# Replacements in a minibinder against ADP-ribosyl cyclase/cyclic ADP-ribose hydrolase

The target was ADP-ribosyl cyclase/cyclic ADP-ribose hydrolase from Pentapetalae.

Target sequence: MSTQGASTSSPSSSSTTRWTYDVFLSFRGEDTRKGFTDHLYNALKNKGIFTFRDDEELERGKFISQELVKAIEESRFAIVIFSINYAFSTWCLDELVHIVRCKKEKRLEVFPIFYHVEPSDVRKQKGIFAEAFDKHKECFKESIEMVETWRCTLTEVANLSGWDLQNRYESEFIQEIN

Starting binder sequence: QSEEERFVELIVAFIEFLRPLRDGRESNRRGSHSSISVEELFSLLEEVREKDPSVEPFVSKMAKLIRENQ

Here is the predicted structure of the unmutated complex.
């Protein structure tokens, strides 16, 4: 199968907005919702950047995976926030599979953020990520191909150039945003 | 917390610059929504590189994306 690189191209439609969102945020709410992700979301909104943030509480109490897939398909950028419990969430892993599909179809630019996790641990599923996949292999014995898809998806996204919060901020990476 | 705020501001500045203009019906973002120039973005990337040379591959990719988005 040929692999297509990520690219964005505008459709020729002139009568409607082609993207509902500028940014889709993929994150584990348990890890970052009340802190980093909330700060990023509000800062993006304050600049008029149309941002989708999936609240762990479903809209009006319903769980809608098709609405999530639609939001990904209608986004120009995806910011994927890898954190300690990200890979324990099959919701996050399924979401990431759709993100990678959209990236390969040249519709979505993807930017990983490594939030206090080592990029190599995400890429190779080591450390806490190994623990997550040991659990998934047990829970999904009859669906091992799905588990392998999740592994490959993580590796692909972790190979993208991205932001490593742990190393950069501890070495005073943040400077002079004005 | 302060470090996270600065990191968030950096991410937002890059996304704000990288995003394309929306369709003409929602063109209220043309020029008026970019708070940083290309020159300022490159200066920021150079300062980041100077403070932590280990991020060179990331800085190089960001510089490439900025040039491709112009």
């Amino acid at each position: 199968m040929s692999t297509q690189g990520a690219s964005t191209s505008s459709p020729s439609s002139s009568s409607t907005t082609r993207w509902t969102y500028d940014v889709f945020l993929s994150f584990r709410g348990e890890d970052t919702r009340k802190g980093f992700t909330d700060h990023l979301y509000n800062a993006l909104k304050n600049k008029g950047i149309f941002t989708f943030r999936d609240d762990e509480e479903l809209e009006r109490g319903k769980f809608i995976s098709q609405e999530l897939v639609k939001a990904i398909e209608e986004s120009r950028f995806a910011i994927v926030i890898f954190s300690i419990n990200y890979a324990f969430s099959t919701w996050c892993l399924d979401e990431l599979v759709h993100i990678v599909r959209c990236k390969k179809e040249k519709r979505l630019e993807v930017f990983p953020i490594f939030y206090h996790v080592e990029p190599s641990d995400v890429r190779k599923q080591k450390g806490i990520f190994a623990e997550a996949f040991d659990k998934h292999k047990e829970c999904f014995k009859e669906s091992i191909e799905m588990v392998e898809t999740w592994r490959c998806t993580l590796t692909e996204v972790a190979n993208l150039s991205g932001w490593d919060l742990q190393n950069r901020y501890e070495s005073e990476f943040i400077q002079e945003i004005n | 917390q302060s470090e996270e705020e600065r990191f968030v501001e950096l991410i937002v500045a890059f996304i704000e610059f990288l995003r394309p203009l929306r369709d003409g019906r929602e063109s209220n973002r043309r020029g008026s929504h970019s708070s940083i120039s290309v020159e300022e973005l490159f200066s920021l990337l150079e300062e980041v590189r100077e403070k932590d040379p280990s991020v060179e591959p990331f800085v190089s990719k960001m510089a490439k994306l900025i040039r491709e988005n112009q």

All structures and effects on binding were computational predictions, presumably reasonable but never measured.

## Trial 1: R to F at position 6

In the starting template, binder R6 lay against target I174. With phenylalanine there, predicted affinity improved greatly. F6 contacted target W163, F173 and I177, suggesting that this hydrophobic patch suited an aromatic ring better than a charge. The pose shifted, and binder E3 gained hydrogen bonds to target W163 and the N167 backbone. This variant became the template.

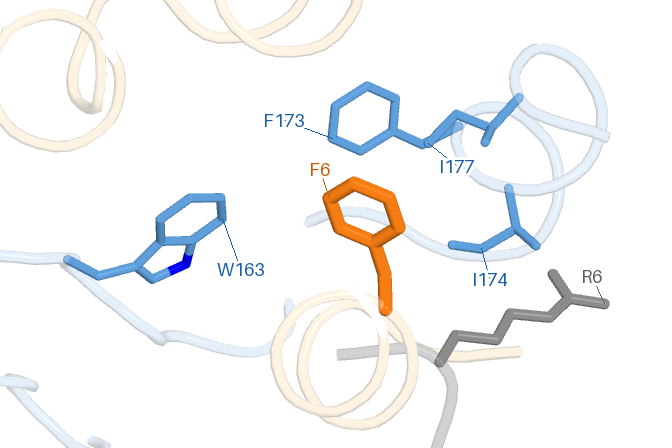
R to F at position 6, with the old side chain gray, the new one orange, and target W163, F173, I174 and I177 blue. These views use one predicted model apiece and draw its polar contacts as dashes; the text counts only contacts that most of the models share.

## Trial 2: F to L at position 7

Binder F7 sat among target F36, I113, W163 and L165. Leucine left the modelled association about the same, and the template was kept. L7 reached only I113 and W163, but binder I11 gained target L40 and I79, perhaps compensating.

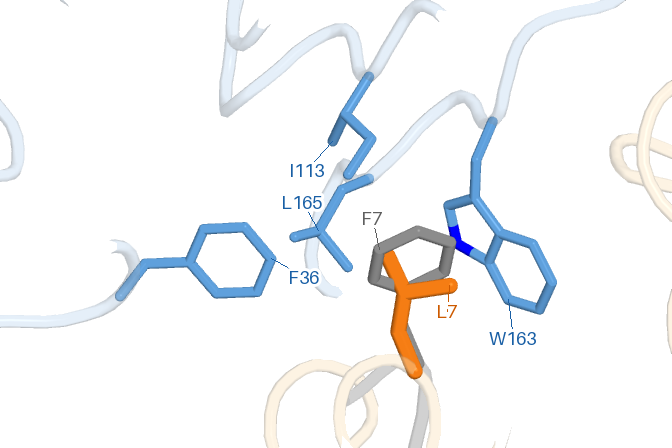
F to L at position 7, beside target F36, I113, W163 and L165.

## Trial 3: F to V at position 6, V to I at position 8, V to G at position 55

Binder F6 touched target W163, F173 and I177, while binder V8 and V55 touched target L40 and W163, respectively. The predicted consequence was much weaker binding. I8 added target F36 and H39, but V6 and G55 had no stable contacts. Lost packing around W163 probably outweighed the gain, although no replacement was isolated.

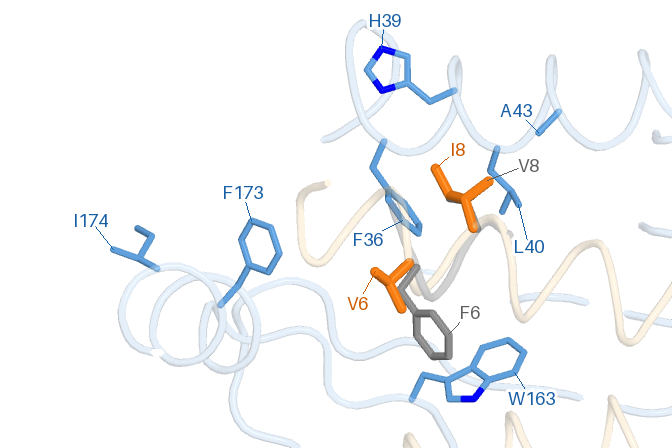
V to I at position 8 and F to V at position 6, near target F36, L40, W163 and F173.

## Trial 4: D to N at position 52

Binder D52, in a loop, hydrogen-bonded to target Y169. Asparagine left computed affinity essentially as it was and was not adopted. N52 rested against target F173 instead, suggesting that the charge and hydrogen bond were dispensable.

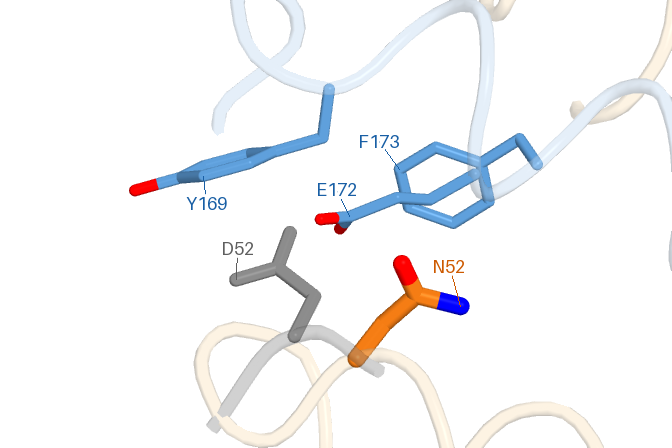
D to N at position 52, near target Y169, E172 and F173.

## Trial 5: E to G at position 47, D to E at position 52, P to R at position 57

Binder E47 grazed target F173 and E176, D52 bonded to target Y169, and P57 met target S161. The variant was predicted to be a much worse binder. R57 formed a salt bridge with target D164, but G47 lost contact and E52 only brushed target R168. The pose shifted and binder E3 lost hydrogen bonds, a plausible cost of the combination.

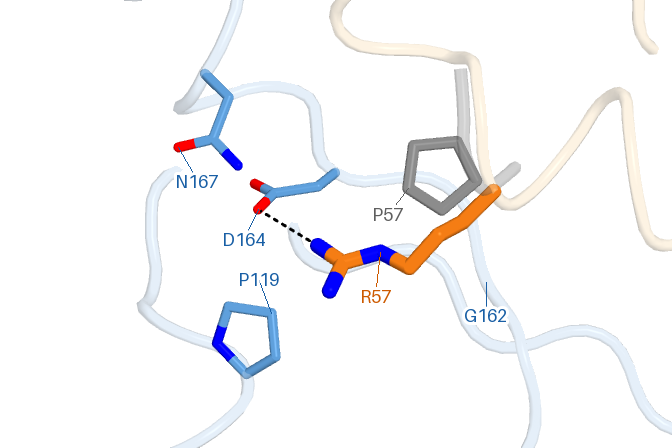
P to R at position 57, near target G162 and D164, with the old binder overlaid on the new pose.

## Trial 6: Q to E at position 1, E to D at position 3, F to L at position 14

Binder Q1 contacted target S171 and I174, E3 bonded to target W163 and N167, and F14 lay against target F77 and F111. Modelled binding deteriorated after these replacements. E1 and L14 made no lasting contact, and D3 kept only target Y169. The smaller side chains at 3 and 14 may have lacked reach.

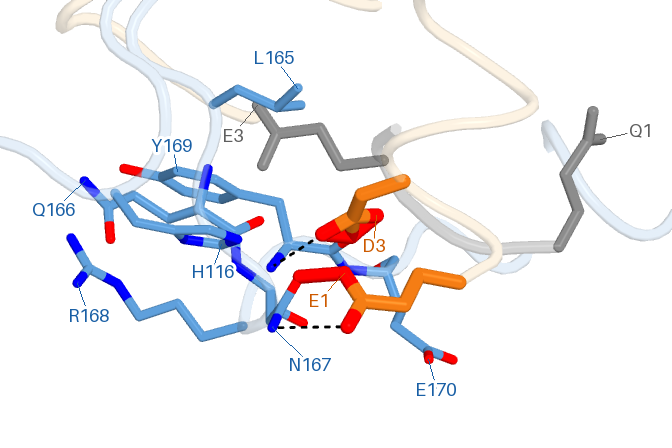
E to D at position 3 and Q to E at position 1, near target L165, N167 and Y169.

## Trial 7: E to P at position 3

Besides its hydrogen bonds, binder E3 touched target L165 and Y169. In silico, the proline variant's affinity declined relative to the template. P3 merely skimmed L165, probably because proline offers neither a carboxylate nor a backbone NH for hydrogen bonding.

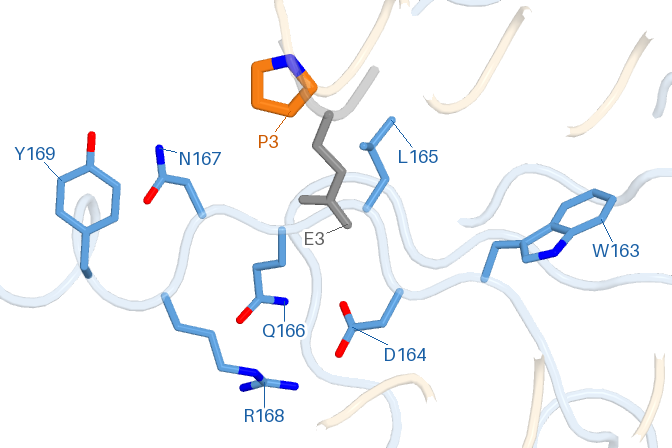
E to P at position 3, near target W163, L165 and N167.

## Trial 8: E to K at position 3, E to F at position 4, L to F at position 65

Binder E3 bonded to target W163 and N167, E4 contacted target F36, Y115 and N167, and L65 met target E109 and F111. Together, the replacements greatly weakened the predicted association. In a shifted pose, K3 disengaged, F4 touched target F36 and H39, and F65 kept F111. Removing both glutamates' hydrogen bonds was a likely contributor.

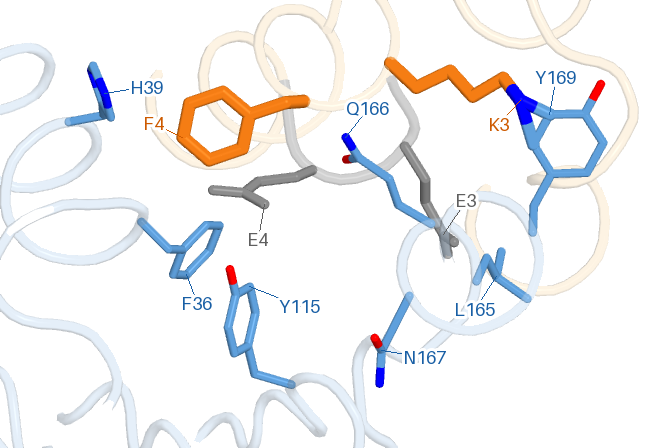
E to K at position 3 and E to F at position 4, near target F36, H39, Y115 and N167.

## Trial 9: E to D at position 3

Binder E3, the partner of target W163 and N167, was shortened without other replacements. The computed result was much weaker binding. The pose moved, and D3 only grazed target E170. Since the charge was preserved, glutamate's extra methylene apparently mattered.

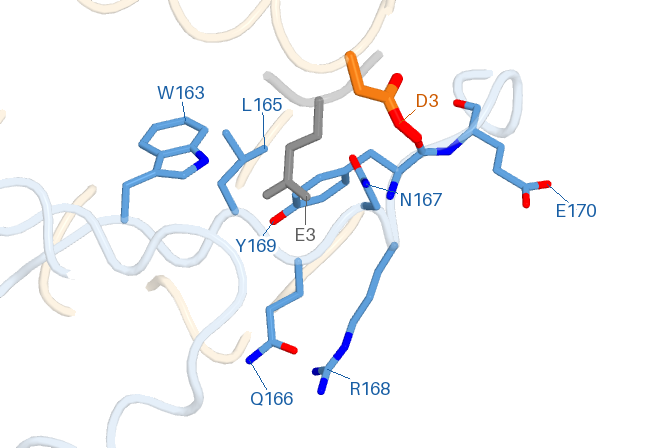
E to D at position 3, near target W163, N167 and E170.

## Trial 10: F to R at position 7, R to M at position 29, F to M at position 58

Binder F7 and F58 shared target I113 and W163 among their partners, while binder R29 brushed target G48. The replacements sharply lowered expected affinity. The pose changed, with R7 keeping only target L165, M58 keeping target G162 and W163, and M29 disengaged. A charge in the hydrophobic site of F7 was a plausible cause, though not tested alone.

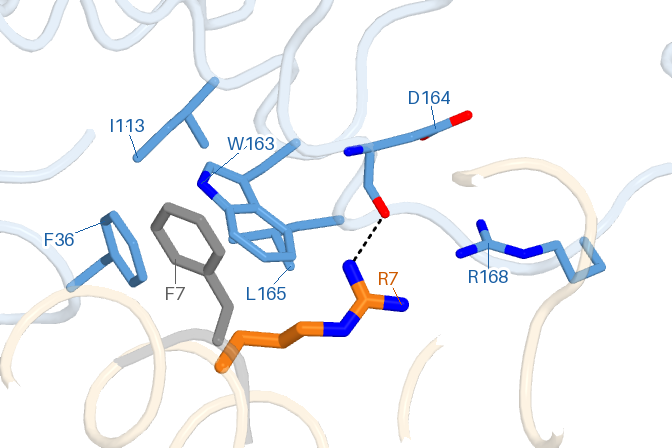
F to R at position 7, near target F36, I113, W163 and L165.

## Trial 11: V to P at position 8, F to Y at position 58, V to A at position 59

Binder V8 touched target L40, F58 covered target F111, I113, G162 and W163, and V59 grazed W163. This variant was modelled as a far poorer binder. P8 met target F36 and L40, Y58 kept I113 and bonded to the target F114 backbone, and A59 lost contact. Proline within a helix or the added hydroxyl may have driven the accompanying pose shift.

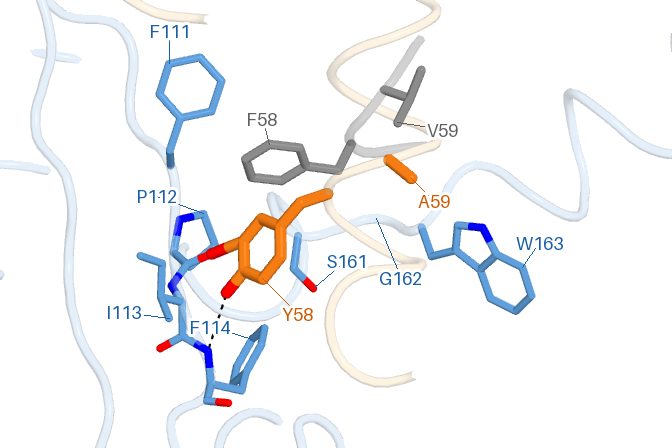
F to Y at position 58 and V to A at position 59, near target F111, I113, F114 and W163.

## Trial 12: M to E at position 62

Binder M62, in the third helix, lightly touched target F111. With glutamate, predicted binding deteriorated markedly. E62 hydrogen-bonded to target W163 in an altered pose, while binder E3 lost its bonds to W163 and the target N167 backbone. The new carboxylate may have competed for the tryptophan.

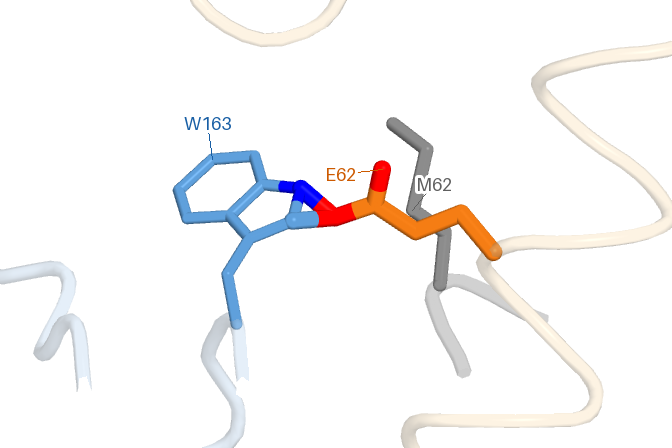
M to E at position 62, near target W163, with the old binder overlaid on the new pose.

## Trial 13: S to V at position 35

Binder S35 lay in a loop without stable target contact. The valine variant's computed affinity fell far below the template's. V35 also stayed clear, yet the pose shifted and binder E3 and F6 lost contacts with target W163. Local contacts did not explain this.

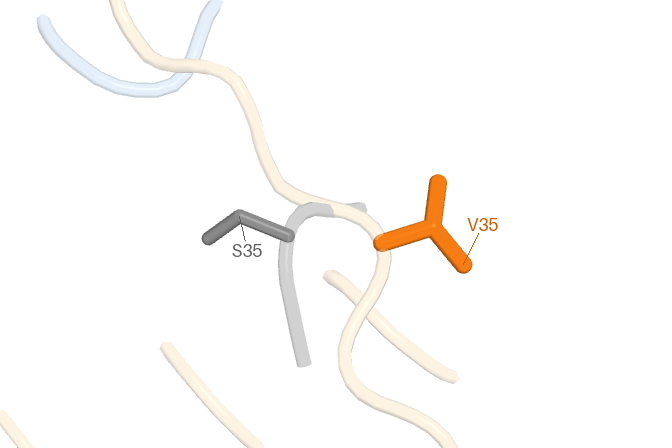
S to V at position 35, with the old binder overlaid on the new pose and no target residue close enough to draw.

## Trial 14: S to E at position 32

Binder S32, in the same loop, also lacked a consistent target partner. Glutamate did not appreciably alter the modelled association, and the template stood. E32 found no partner either, presumably leaving its charge in solvent.

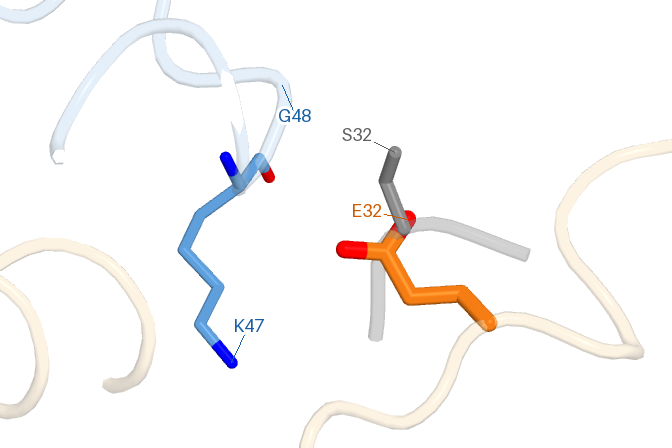
S to E at position 32, with target K47 and G48.

## Trial 15: F to L at position 7, E to W at position 16, S to P at position 32

Binder F7 touched target F36, I113, W163 and L165, E16 touched target K47, and S32 was free. The predicted effect was preserved binding, and the template was retained. L7 and W16 kept their predecessors' partners, and P32 stayed free. Added packing by binder I11 may have offset binder R19's lost bonds to the target backbone.

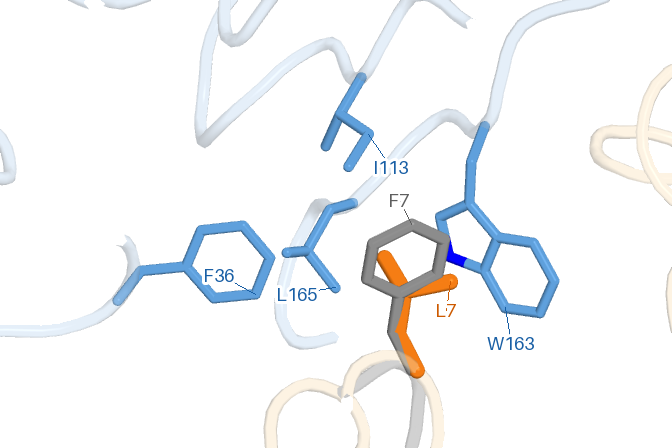
F to L at position 7, with target F36, I113, W163 and L165.

## Trial 16: I to Q at position 15

Binder I15, in the first helix, nestled against target V23 and I49. Glutamine severely weakened predicted affinity. The complex could not be modelled reliably, so no new contacts were assigned. A polar amide was probably ill suited to this aliphatic surface.

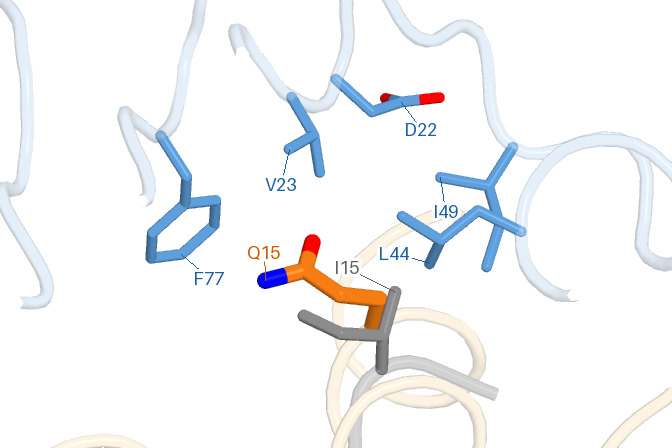
I to Q at position 15, with target V23, L44, I49 and F77.

## Trial 17: L to M at position 18, D to N at position 52, S to G at position 54

Binder L18 touched target F77, D52 bonded to target Y169, and S54 had no stable partner. The variant was predicted to be a better binder and became the template. M18 kept F77 and added packing and a backbone hydrogen bond with target R76, while N52 grazed target W163 and G54 remained free. Methionine's reach may have helped, given that N52 alone had been neutral, but its effect was not separated from that of G54.

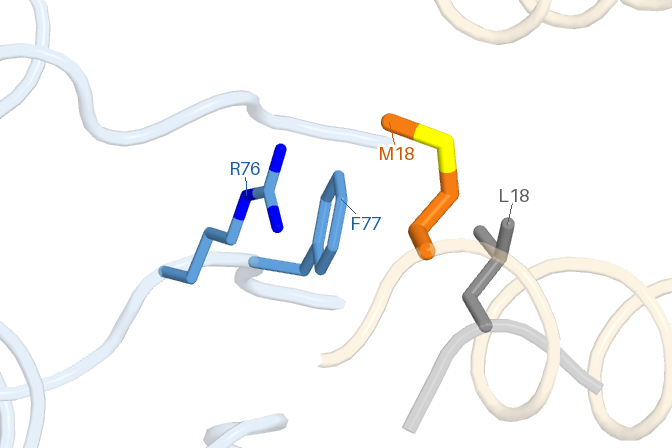
L to M at position 18, beside target R76 and F77.

## The final design and what the target favored

The best design came from trial 17 and was predicted to bind far better than the start. It carried R to F at position 6, L to M at position 18, D to N at position 52 and S to G at position 54.

Final sequence: QSEEEFFVELIVAFIEFMRPLRDGRESNRRGSHSSISVEELFSLLEEVREKNPGVEPFVSKMAKLIRENQ

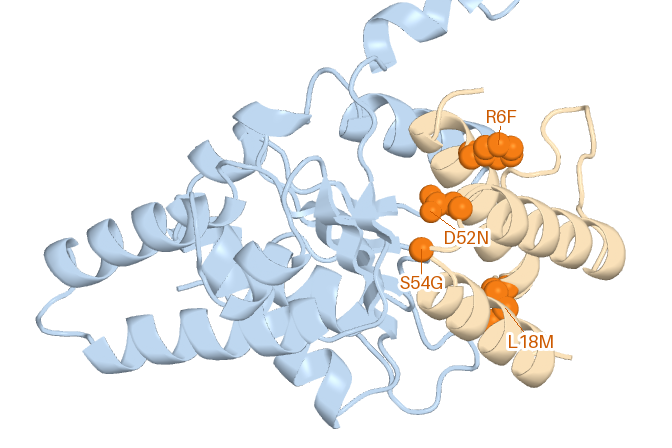
The final complex, with the target pale blue, the binder pale orange and side chains differing from the start as orange spheres.

The predictions favored a hydrophobic face on the binder's first helix: phenylalanine or leucine at 7 against target I113 and W163, isoleucine at 15 against target V23 and I49, and F14 and M18 against target F77. Binder F58 extended this face over target F111 and W163. Phenylalanine was strongly preferred to arginine at 6, perhaps partly through the pose it promoted, since it was not among the final interface contacts. At the polar edges, binder position 3 called for glutamate, long enough to bond to target W163, while binder R22 formed a salt bridge with target D22.

The predictions disfavored aspartate or proline at binder position 3, glutamine at 15, glutamate at 62 and, without clear cause, valine at 35. Combinations that removed the ring at 6 or put a charge at 7 also fared poorly, as did variants that gained a polar contact while giving up binder E3's hydrogen bond to target W163.